The target is a DUF3859 domain-containing protein from Pseudomonadota.

Target sequence: MQPLQRFALEKHRGPYEQWPMRTRVIVDGVLHPTLAIPGYELLRQYQTDLGFVLITNYDCPFEEAVSITLVAPDLSRAISTGTVGAAYYTFWLDDVEWIDANHFRLTCEDAAGDWLVTLRARHIPVLSPAVFIKRRVAPPTQPAA

Starting binder: MRKLTKKEMKKIIREIHKENPGEFKIIVESIAKANGKPADAQVRLKILMMLETIMTPILEALQ

Computed backbone of the complex, before any changes:
Amino acid sequence: MQPLQRFALEKHRGPYEQWPMRTRVIVDGVLHPTLAIPGYELLRQYQTDLGFVLITNYDCPFEEAVSITLVAPDLSRAISTGTVGAAYYTFWLDDVEWIDANHFRLTCEDAAGDWLVTLRARHIPVLSPAVFIKRRVAPPTQPAA
Amino acid sequence: MRKLTKKEMKKIIREIHKENPGEFKIIVESIAKANGKPADAQVRLKILMMLETIMTPILEALQ
């Protein structure tokens, strides 16, 4: 995978509370005719062999989730979106660490453990998603702090 | 008195939420119930964005 700077999100117009949850994507400065992904802020973007990984959030101070979207290599569609979040919790993206071409670790501020994100070439929508997320929580410890 | 930037406003709200865990859950669920809506992700986000919009001029007035 390689970090990118190709992608941006279209700025929504009108009252903030009326914005749709999905945002059209700008690719190389050109608004894509149909491609839209969840979120209002583009946090990370990567090129992989399976397509483009776009990581977004809503920048909402009351409840925040991290959305990970795999976009097809030809930009025709969003193949899959996984979400790190829970109702009324704020998960602020801290770090993204790629383990190999198809796996990265994701951490959030003030959240224990991490999330292992797996990109799958073979997938069945809903049942076996292309973006698979597993929460990993370290065993409880008693740190001296 | 000056206008707060979007970044400054969100930082203030983040601190209020951090210091008052659960209070915004009560507000959001009450509003959703009053409107006959489930408090799913879309409904919660819409209500929370409205709260942010409402809180902004209040917080600016207190600067």

All structures and outcomes here are computed rather than measured, with each effect judged by comparing predicted interfaces.

Round 1 makes the edits R44K/L51Y. The binder's Arg44 forms a salt bridge with target Glu63 and lies against Ala87 and Tyr88, while binder Leu51 touches target Phe62. Does this give a stronger binder, a weaker binder, or no change?

Prediction: A much weaker binder. No reliable bound arrangement emerges, so contacts cannot tell us why. The starting binder remains the best design so far.

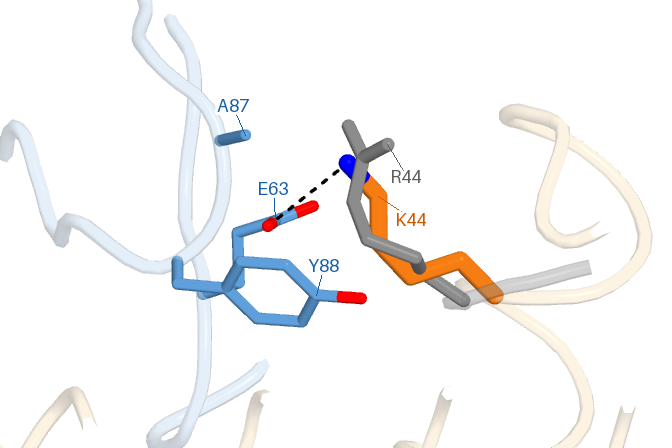
R44K beside target Glu63, Ala87 and Tyr88, with the old side chain gray, the new one orange and target residues blue. The close-ups each come from a single predicted structure, whose polar contacts are dashed; a bond that most other predictions lack is treated as absent in the text.

Round 2 tries H17Q/P21R in the binder's first helix. His17 touches target Phe62 and hydrogen-bonds to its backbone, while binder Pro21 has no steady partner. Should we expect the pair to enhance or reduce affinity?

Prediction: It enhances affinity, and both edits are carried forward. Gln17 keeps the old contacts, both new residues hydrogen-bond to the backbone of target Tyr88, and binder Arg21 lies along target Tyr88 and Tyr89. Long hydrogen-bond donors plausibly suit this loop's exposed backbone.

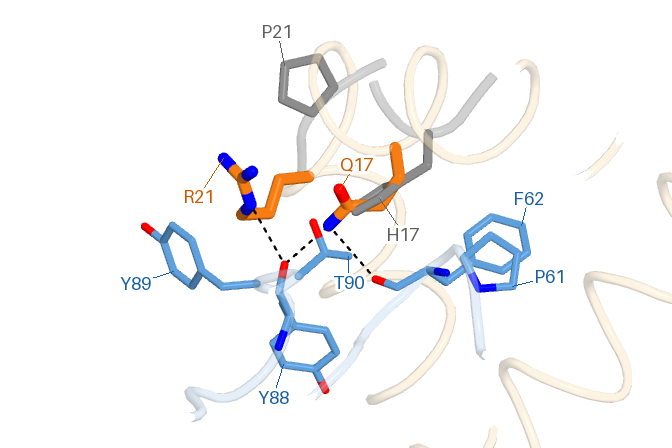
H17Q/P21R with target Phe62, Tyr88 and Tyr89.

Round 3 brings I13K/M49Q. Binder Ile13 rests on target Pro61 and Phe62, and binder Met49 on target Tyr16, Tyr40 and Cys60. Do these edits hurt binding?

Prediction: No, they help, and both join the best design so far. Lys13 keeps the same partners, presumably through its hydrocarbon stem, and Gln49 meets target Tyr16 and Glu17. Polar tips may suit these sites, though the contacts offer no clear explanation.

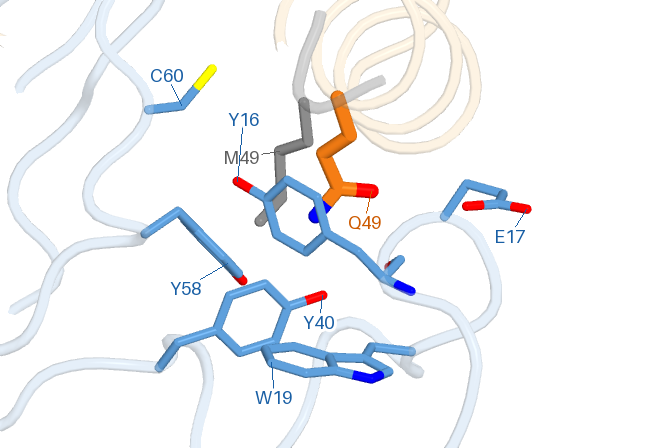
M49Q among target Tyr16, Glu17, Tyr40 and Cys60.

Round 4 tests K46D/E52R in the binder's second helix. Lys46 only grazes target Glu17, and binder Glu52 sits against target Pro61 and Phe62. Is this likely to strengthen binding?

Prediction: No, it probably weakens it greatly, and the edits are dropped. Asp46 stays marginal, although Arg52 adds contact with target Tyr16 and a hydrogen bond to the backbone of Asp59. Either charge reversal could cost more than these contacts return.

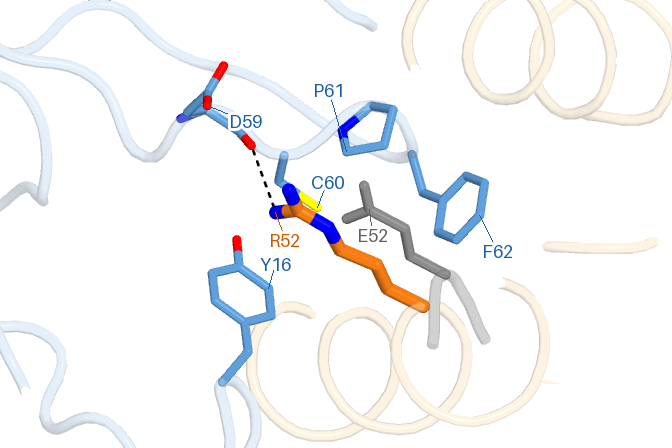
E52R near target Tyr16, Asp59, Pro61 and Phe62.

Round 5 makes R44V/E52P, replacing the binder's salt-bridge partner for target Glu63 and its glutamate beside target Pro61 and Phe62. Stronger binder, weaker binder, or no change?

Prediction: A far weaker binder, so neither edit stays. The complex is too uncertain to read contacts from, but valine cannot form a salt bridge and proline tends to disrupt a helix, so both may contribute.

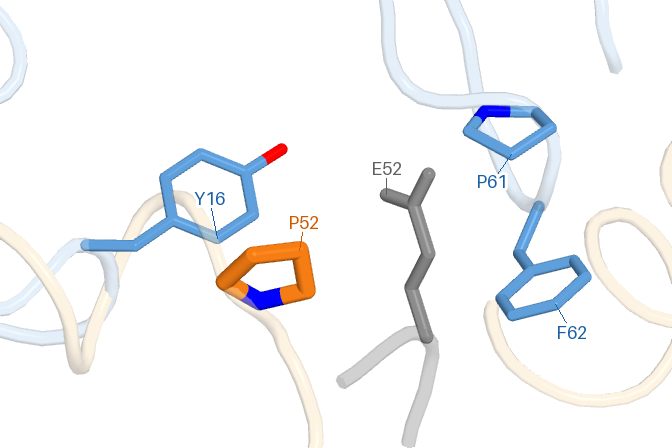
E52P laid onto the earlier design's pose, beside target Tyr16, Pro61 and Phe62.

Round 6 tries F24Y/E52R. Binder Phe24 and Glu52 both touch target Phe62, and the glutamate also meets target Pro61. Is the pair expected to raise or lower affinity?

Prediction: It lowers affinity sharply and is discarded. Tyr24 still touches target Phe62, and Arg52 again reaches target Tyr16 and the Asp59 backbone. Since round 4 shares E52R, suspicion falls on that edit.

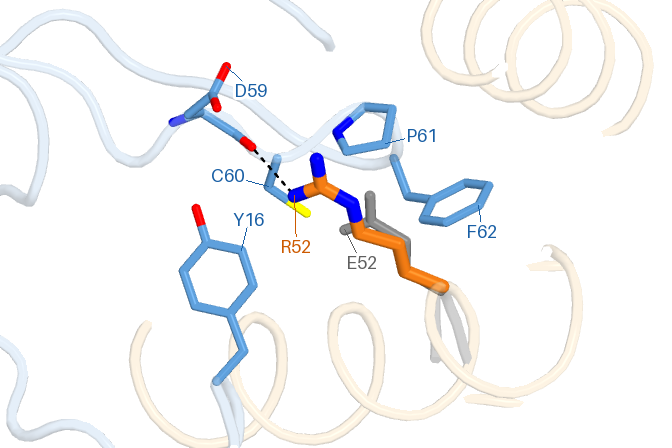
E52R with target Tyr16 and the loop from Asp59 to Phe62.

Round 7 introduces A41M/R44L. Binder Ala41 brushes target Met21, while binder Arg44 engages target Glu63, Ala87 and Tyr88. Does binding suffer?

Prediction: Yes, severely, and the edits are set aside. Leu44 retains only target Tyr88, and Met41 skims target Glu63, Ala65 and Ala87. The lost salt bridge probably outweighs a new hydrogen bond from binder Lys46 to target Tyr40.

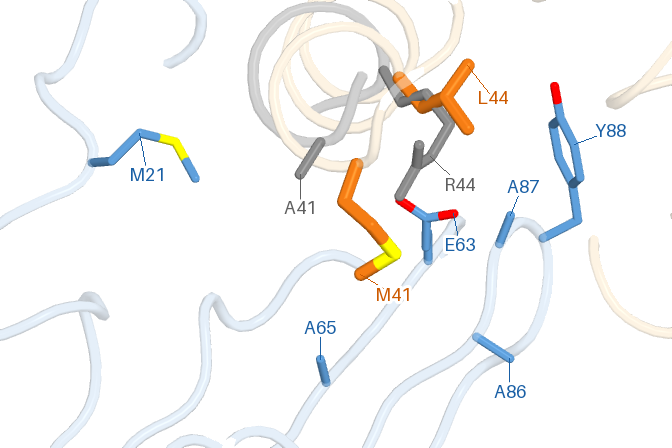
A41M/R44L near target Met21, Glu63, Ala87 and Tyr88.

Round 8 combines K18V/R21S/F24L/E52L. Binder Lys18 pairs with target Asp110, binder Arg21 holds target Tyr88 and Tyr89, and binder Phe24 and Glu52 meet target Phe62. Is tighter binding likely?

Prediction: No, binding is probably much weaker, and nothing is kept. The binder cannot be placed with confidence. Removing several charged side chains may be responsible, but no single edit can be blamed.

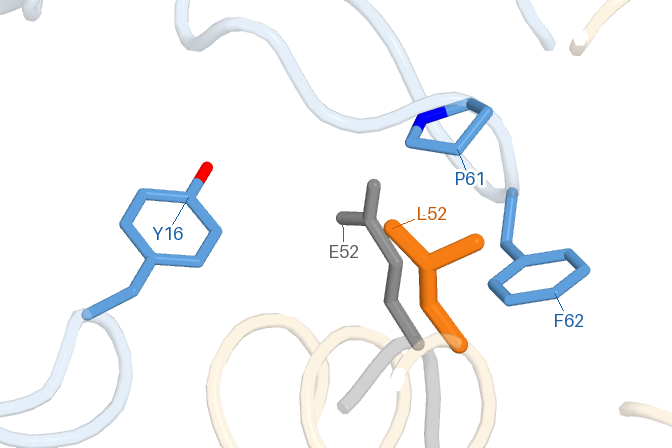
E52L beside target Tyr16, Pro61 and Phe62.

Round 9 makes K10Y/R21T/K25L/V28L. Binder Lys10 forms a salt bridge with target Asp59, while binder Arg21, Lys25 and Val28 gather around target Tyr88. Where does this variant belong: stronger, weaker or unchanged?

Prediction: Much weaker, so it is left behind. Tyr10 hydrogen-bonds to target Asp59 and touches Pro61 and Trp92, and both leucines still meet target Tyr88. However, binder Thr21 hardly reaches that tyrosine, and neither it nor binder Gln17 bonds to its backbone. Losing those bonds and the salt bridge may explain the drop.

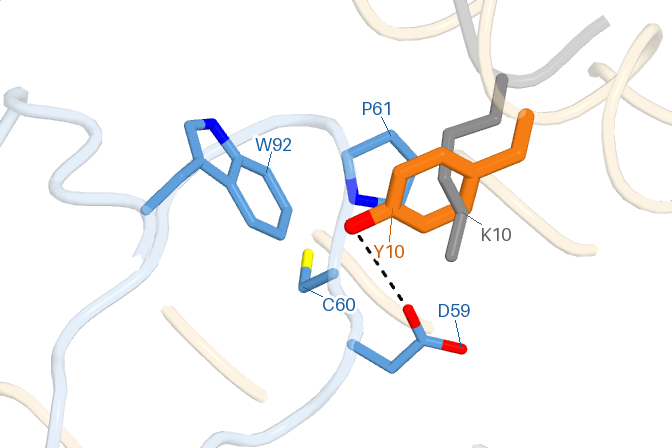
K10Y with target Asp59, Pro61 and Trp92.

Round 10 tests I27L/L45I/Q49R/M55L. Binder Ile27 has no steady contact, while Leu45 nestles among target Met21, Tyr40, Tyr58 and Cys60. Binder Gln49 meets target Tyr16 and Glu17, and binder Met55 meets target Phe62. Should affinity rise or fall?

Prediction: It falls, and the edits are dropped. Leu27 and Leu55 behave like their predecessors, and Arg49 touches target Tyr16 and Tyr40. Ile45 keeps only target Met21, suggesting that a side chain branched near the backbone fills this pocket poorly.

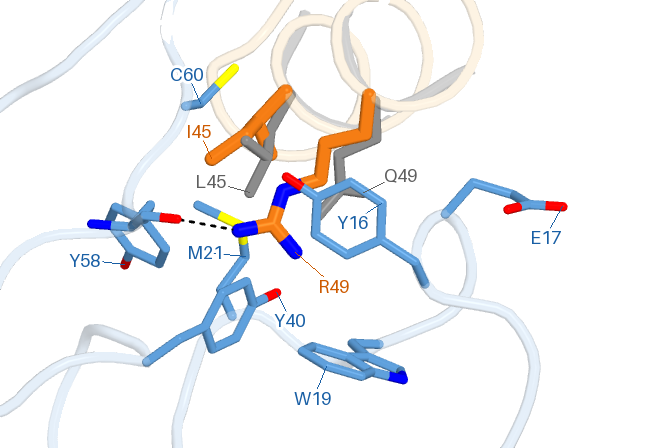
L45I/Q49R among target Tyr16, Met21, Tyr40 and Tyr58.

Round 11 tries K13N/K18S. Binder Lys13 lies over target Pro61 and Phe62, and binder Lys18 pairs with target Asp110. Does shortening both hurt binding?

Prediction: No, binding is essentially unchanged, and without a gain the lysines stay. Asn13 keeps the same partners, while Ser18 loses the salt bridge, which therefore seems dispensable.

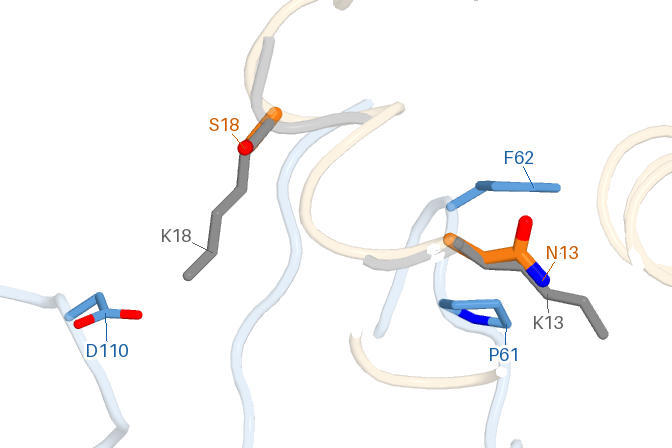
K13N/K18S with target Pro61, Phe62 and Asp110.

Round 12 brings R21K/E52Y. Binder Arg21 bonds to the backbone of target Tyr88 and touches Tyr89, while binder Glu52 borders target Pro61 and Phe62. Are these edits likely to strengthen binding?

Prediction: No, they probably weaken it greatly and are not adopted. Lys21 touches target Tyr88 without the hydrogen bond, and Tyr52 adds target Tyr16. Positive charge alone may be insufficient at binder position 21, or losing the glutamate may dominate.

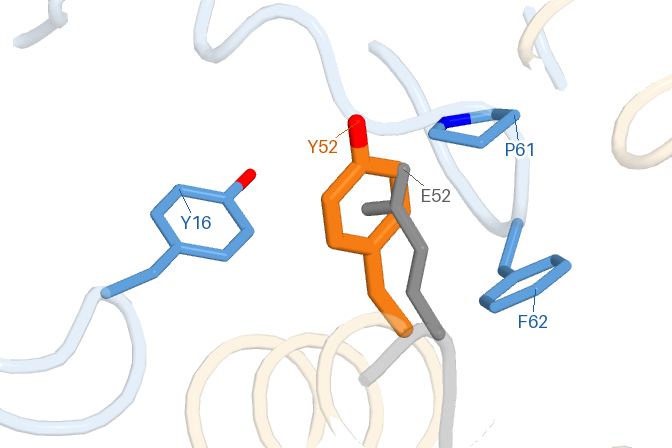
E52Y against target Tyr16, Pro61 and Phe62.

Round 13 makes E29R/L48I. Binder Glu29 hydrogen-bonds to target Tyr88, and binder Leu48 contacts target Phe62 and Glu63. Is the result stronger, weaker or the same?

Prediction: Far weaker, and both edits go. Arg29 scarcely reaches target Tyr88. Ile48 keeps its partners, but binder Leu45 loses target Cys60. The Glu29 bond also vanishes in round 11 at no predicted cost, so charge reversal or isoleucine's shape seems the likelier cause.

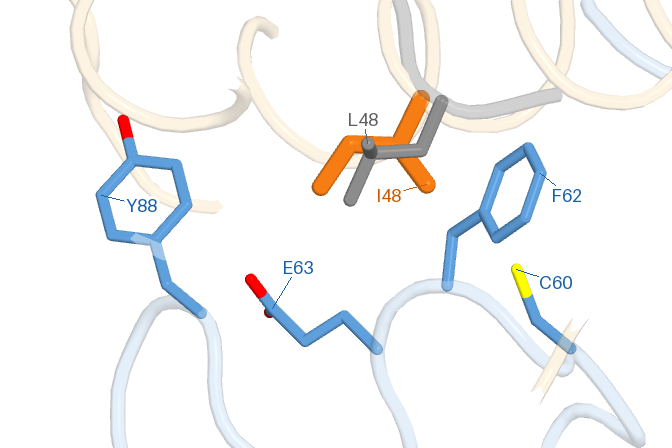
L48I near target Cys60, Phe62, Glu63 and Tyr88.

Round 14 tests R14E/R21D. Binder Arg14 pairs with target Glu109 and touches Pro61 and Trp92, while binder Arg21 engages target Tyr88 and Tyr89. Do we expect enhanced or reduced affinity?

Prediction: Reduced, so the arginines remain. Glu14 hydrogen-bonds to target Thr90 and Trp92, but Asp21 finds no lasting partner, and the salt bridges to target Glu109 and Asp110 disappear. This acidic patch plausibly disfavors added negative charge.

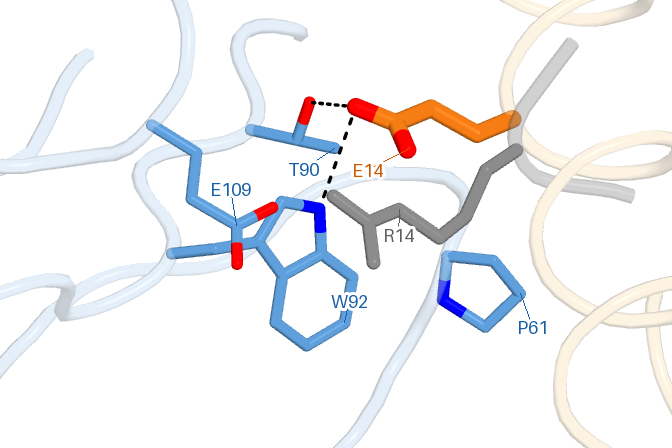
R14E with target Thr90, Trp92 and Glu109.

Round 15 introduces Q17Y/Q49M. Binder Gln17 bonds to the target backbone at Phe62 and Tyr88, and binder Gln49 touches target Tyr16 and Glu17. Does replacing them harm binding?

Prediction: No, it stays about the same, and the glutamines are retained. Tyr17 contacts target Phe62 and Tyr88 and keeps the bond to the latter. Met49 touches target Tyr16 and Tyr40, and its own backbone bonds to the former. Gains and losses may cancel.

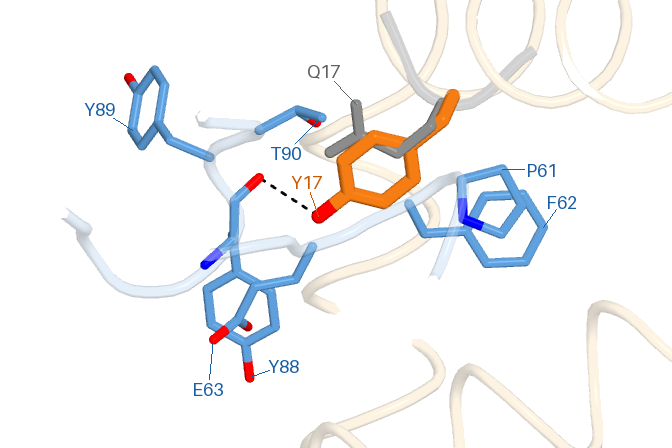
Q17Y beside target Phe62, Tyr88 and Thr90.

Round 16 tries Q17I/R21M. Binder Gln17 and Arg21 both hydrogen-bond to the backbone of target Tyr88. Are hydrophobic replacements likely to bind more tightly?

Prediction: No, they probably bind more weakly and are discarded. Ile17 still touches target Phe62, and Met21 still covers target Tyr88 and Tyr89. Neither side chain can donate a hydrogen bond, however, which may account for the loss.

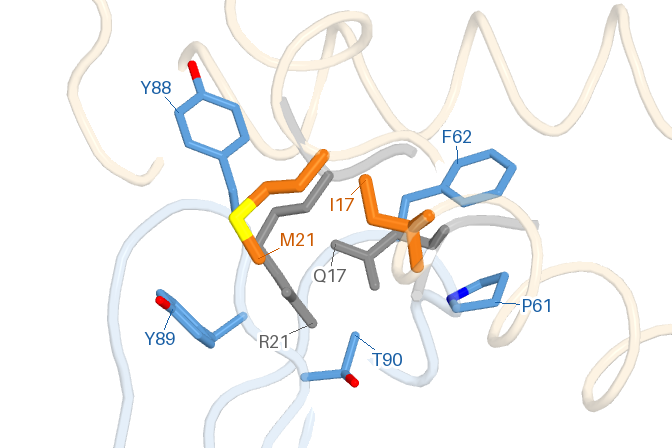
Q17I/R21M with target Phe62, Tyr88 and Tyr89.

Round 17 makes Q17G/Q42N. Binder Gln17 bridges the backbones of target Phe62 and Tyr88, and binder Gln42 leans on target Met21. Stronger binder, weaker binder, or no change?

Prediction: No real change, so the best design so far stands. Asn42 keeps its partner, while Gly17 makes almost no contact. New contacts from binder Lys46 and Gln49 may compensate, or Gln17 may matter little, which would point to the loss of Arg21 in round 16.

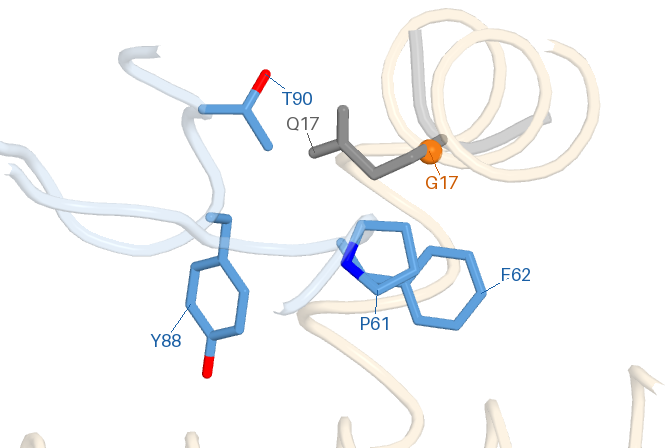
Q17G near target Pro61, Phe62, Tyr88 and Thr90.

Round 18 tests K46Y/E52Y. Binder Lys46 lightly brushes target Glu17, and binder Glu52 adjoins target Pro61 and Phe62. Should the tyrosines enhance or reduce affinity?

Prediction: They reduce it greatly and are dropped. Tyr46 settles against target Glu17 and Tyr52 adds target Tyr16, but binder Glu29 and Leu45 lose target Tyr88 and Cys60, respectively. Every variant lacking Glu52 has fared badly, suggesting that the glutamate itself matters, although the contacts do not show why.

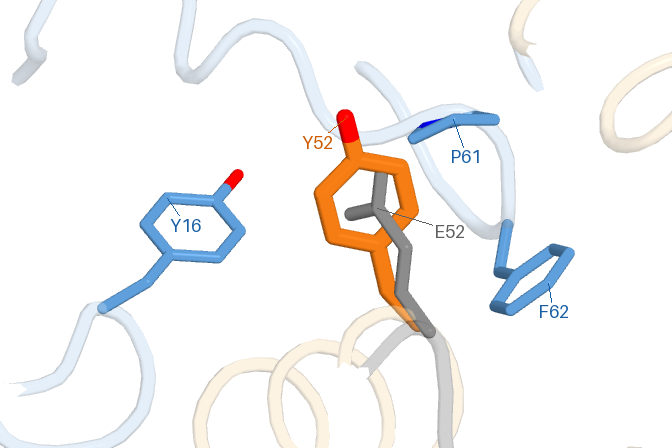
E52Y with target Tyr16, Pro61 and Phe62.

Round 19 combines F24L/L45F/L48F/L51I. Binder Phe24, Leu48 and Leu51 surround target Phe62, while binder Leu45 sits among target Met21, Tyr40, Tyr58 and Cys60. Does this reshuffle hurt binding?

Prediction: No, it helps, and all the edits are kept. Phe45 meets target Met21, Tyr40 and Tyr58, and Phe48 spans target Phe62, Glu63 and now Tyr88. Binder Ile51 stays on target Phe62 as Leu24 largely withdraws. The new rings plausibly fit this aromatic surface better, though no edit is tested alone.

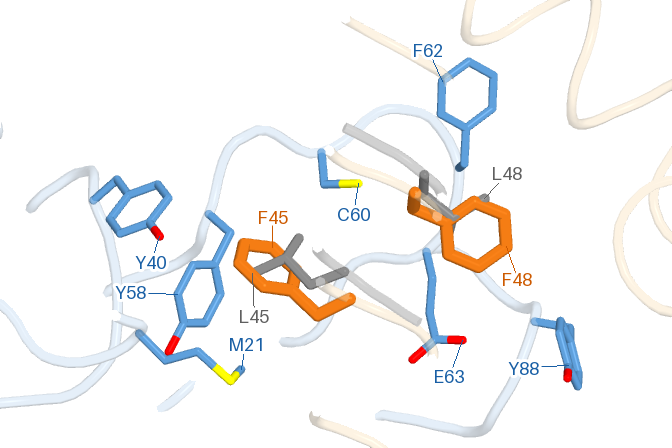
L45F/L48F among target Met21, Tyr40, Tyr58, Phe62 and Tyr88.

The best design overall carries I13K/H17Q/P21R/F24L/L45F/L48F/M49Q/L51I. It has a confidently modelled interface and is predicted to bind far better than the start.

Final binder: MRKLTKKEMKKIKREIQKENRGELKIIVESIAKANGKPADAQVRFKIFQMIETIMTPILEALQ

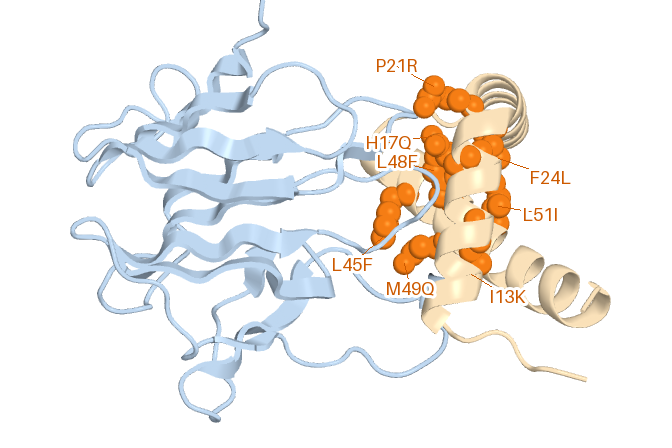
The whole final complex, with the target pale blue, the binder pale orange and side chains that differ from the start as orange spheres.

What, then, does this target want? The predictions favor a binder that encloses target Phe62 and Tyr88, with phenylalanine at binder position 48 touching both and hydrophobic residues at 28, 51 and 55 in support. Another phenylalanine at binder position 45 suits the pocket of target Met21, Tyr40 and Tyr58.

Around this core, they favor binder Arg21 for the backbone of target Tyr88, binder Arg44 for target Glu63, and binder Glu52, which hydrogen-bonds to target Tyr16 in the final model. Basic residues at binder positions 10 and 14 complement target Asp59, while binder positions 13, 17, 18, 42 and 49 appear more tolerant.

The predictions argue against replacing binder Arg21, Arg44 or Glu52, reversing the charge at 14 or 29, and placing isoleucine at 45 or 48. Because the edits always come in groups, each of these preferences remains an inference.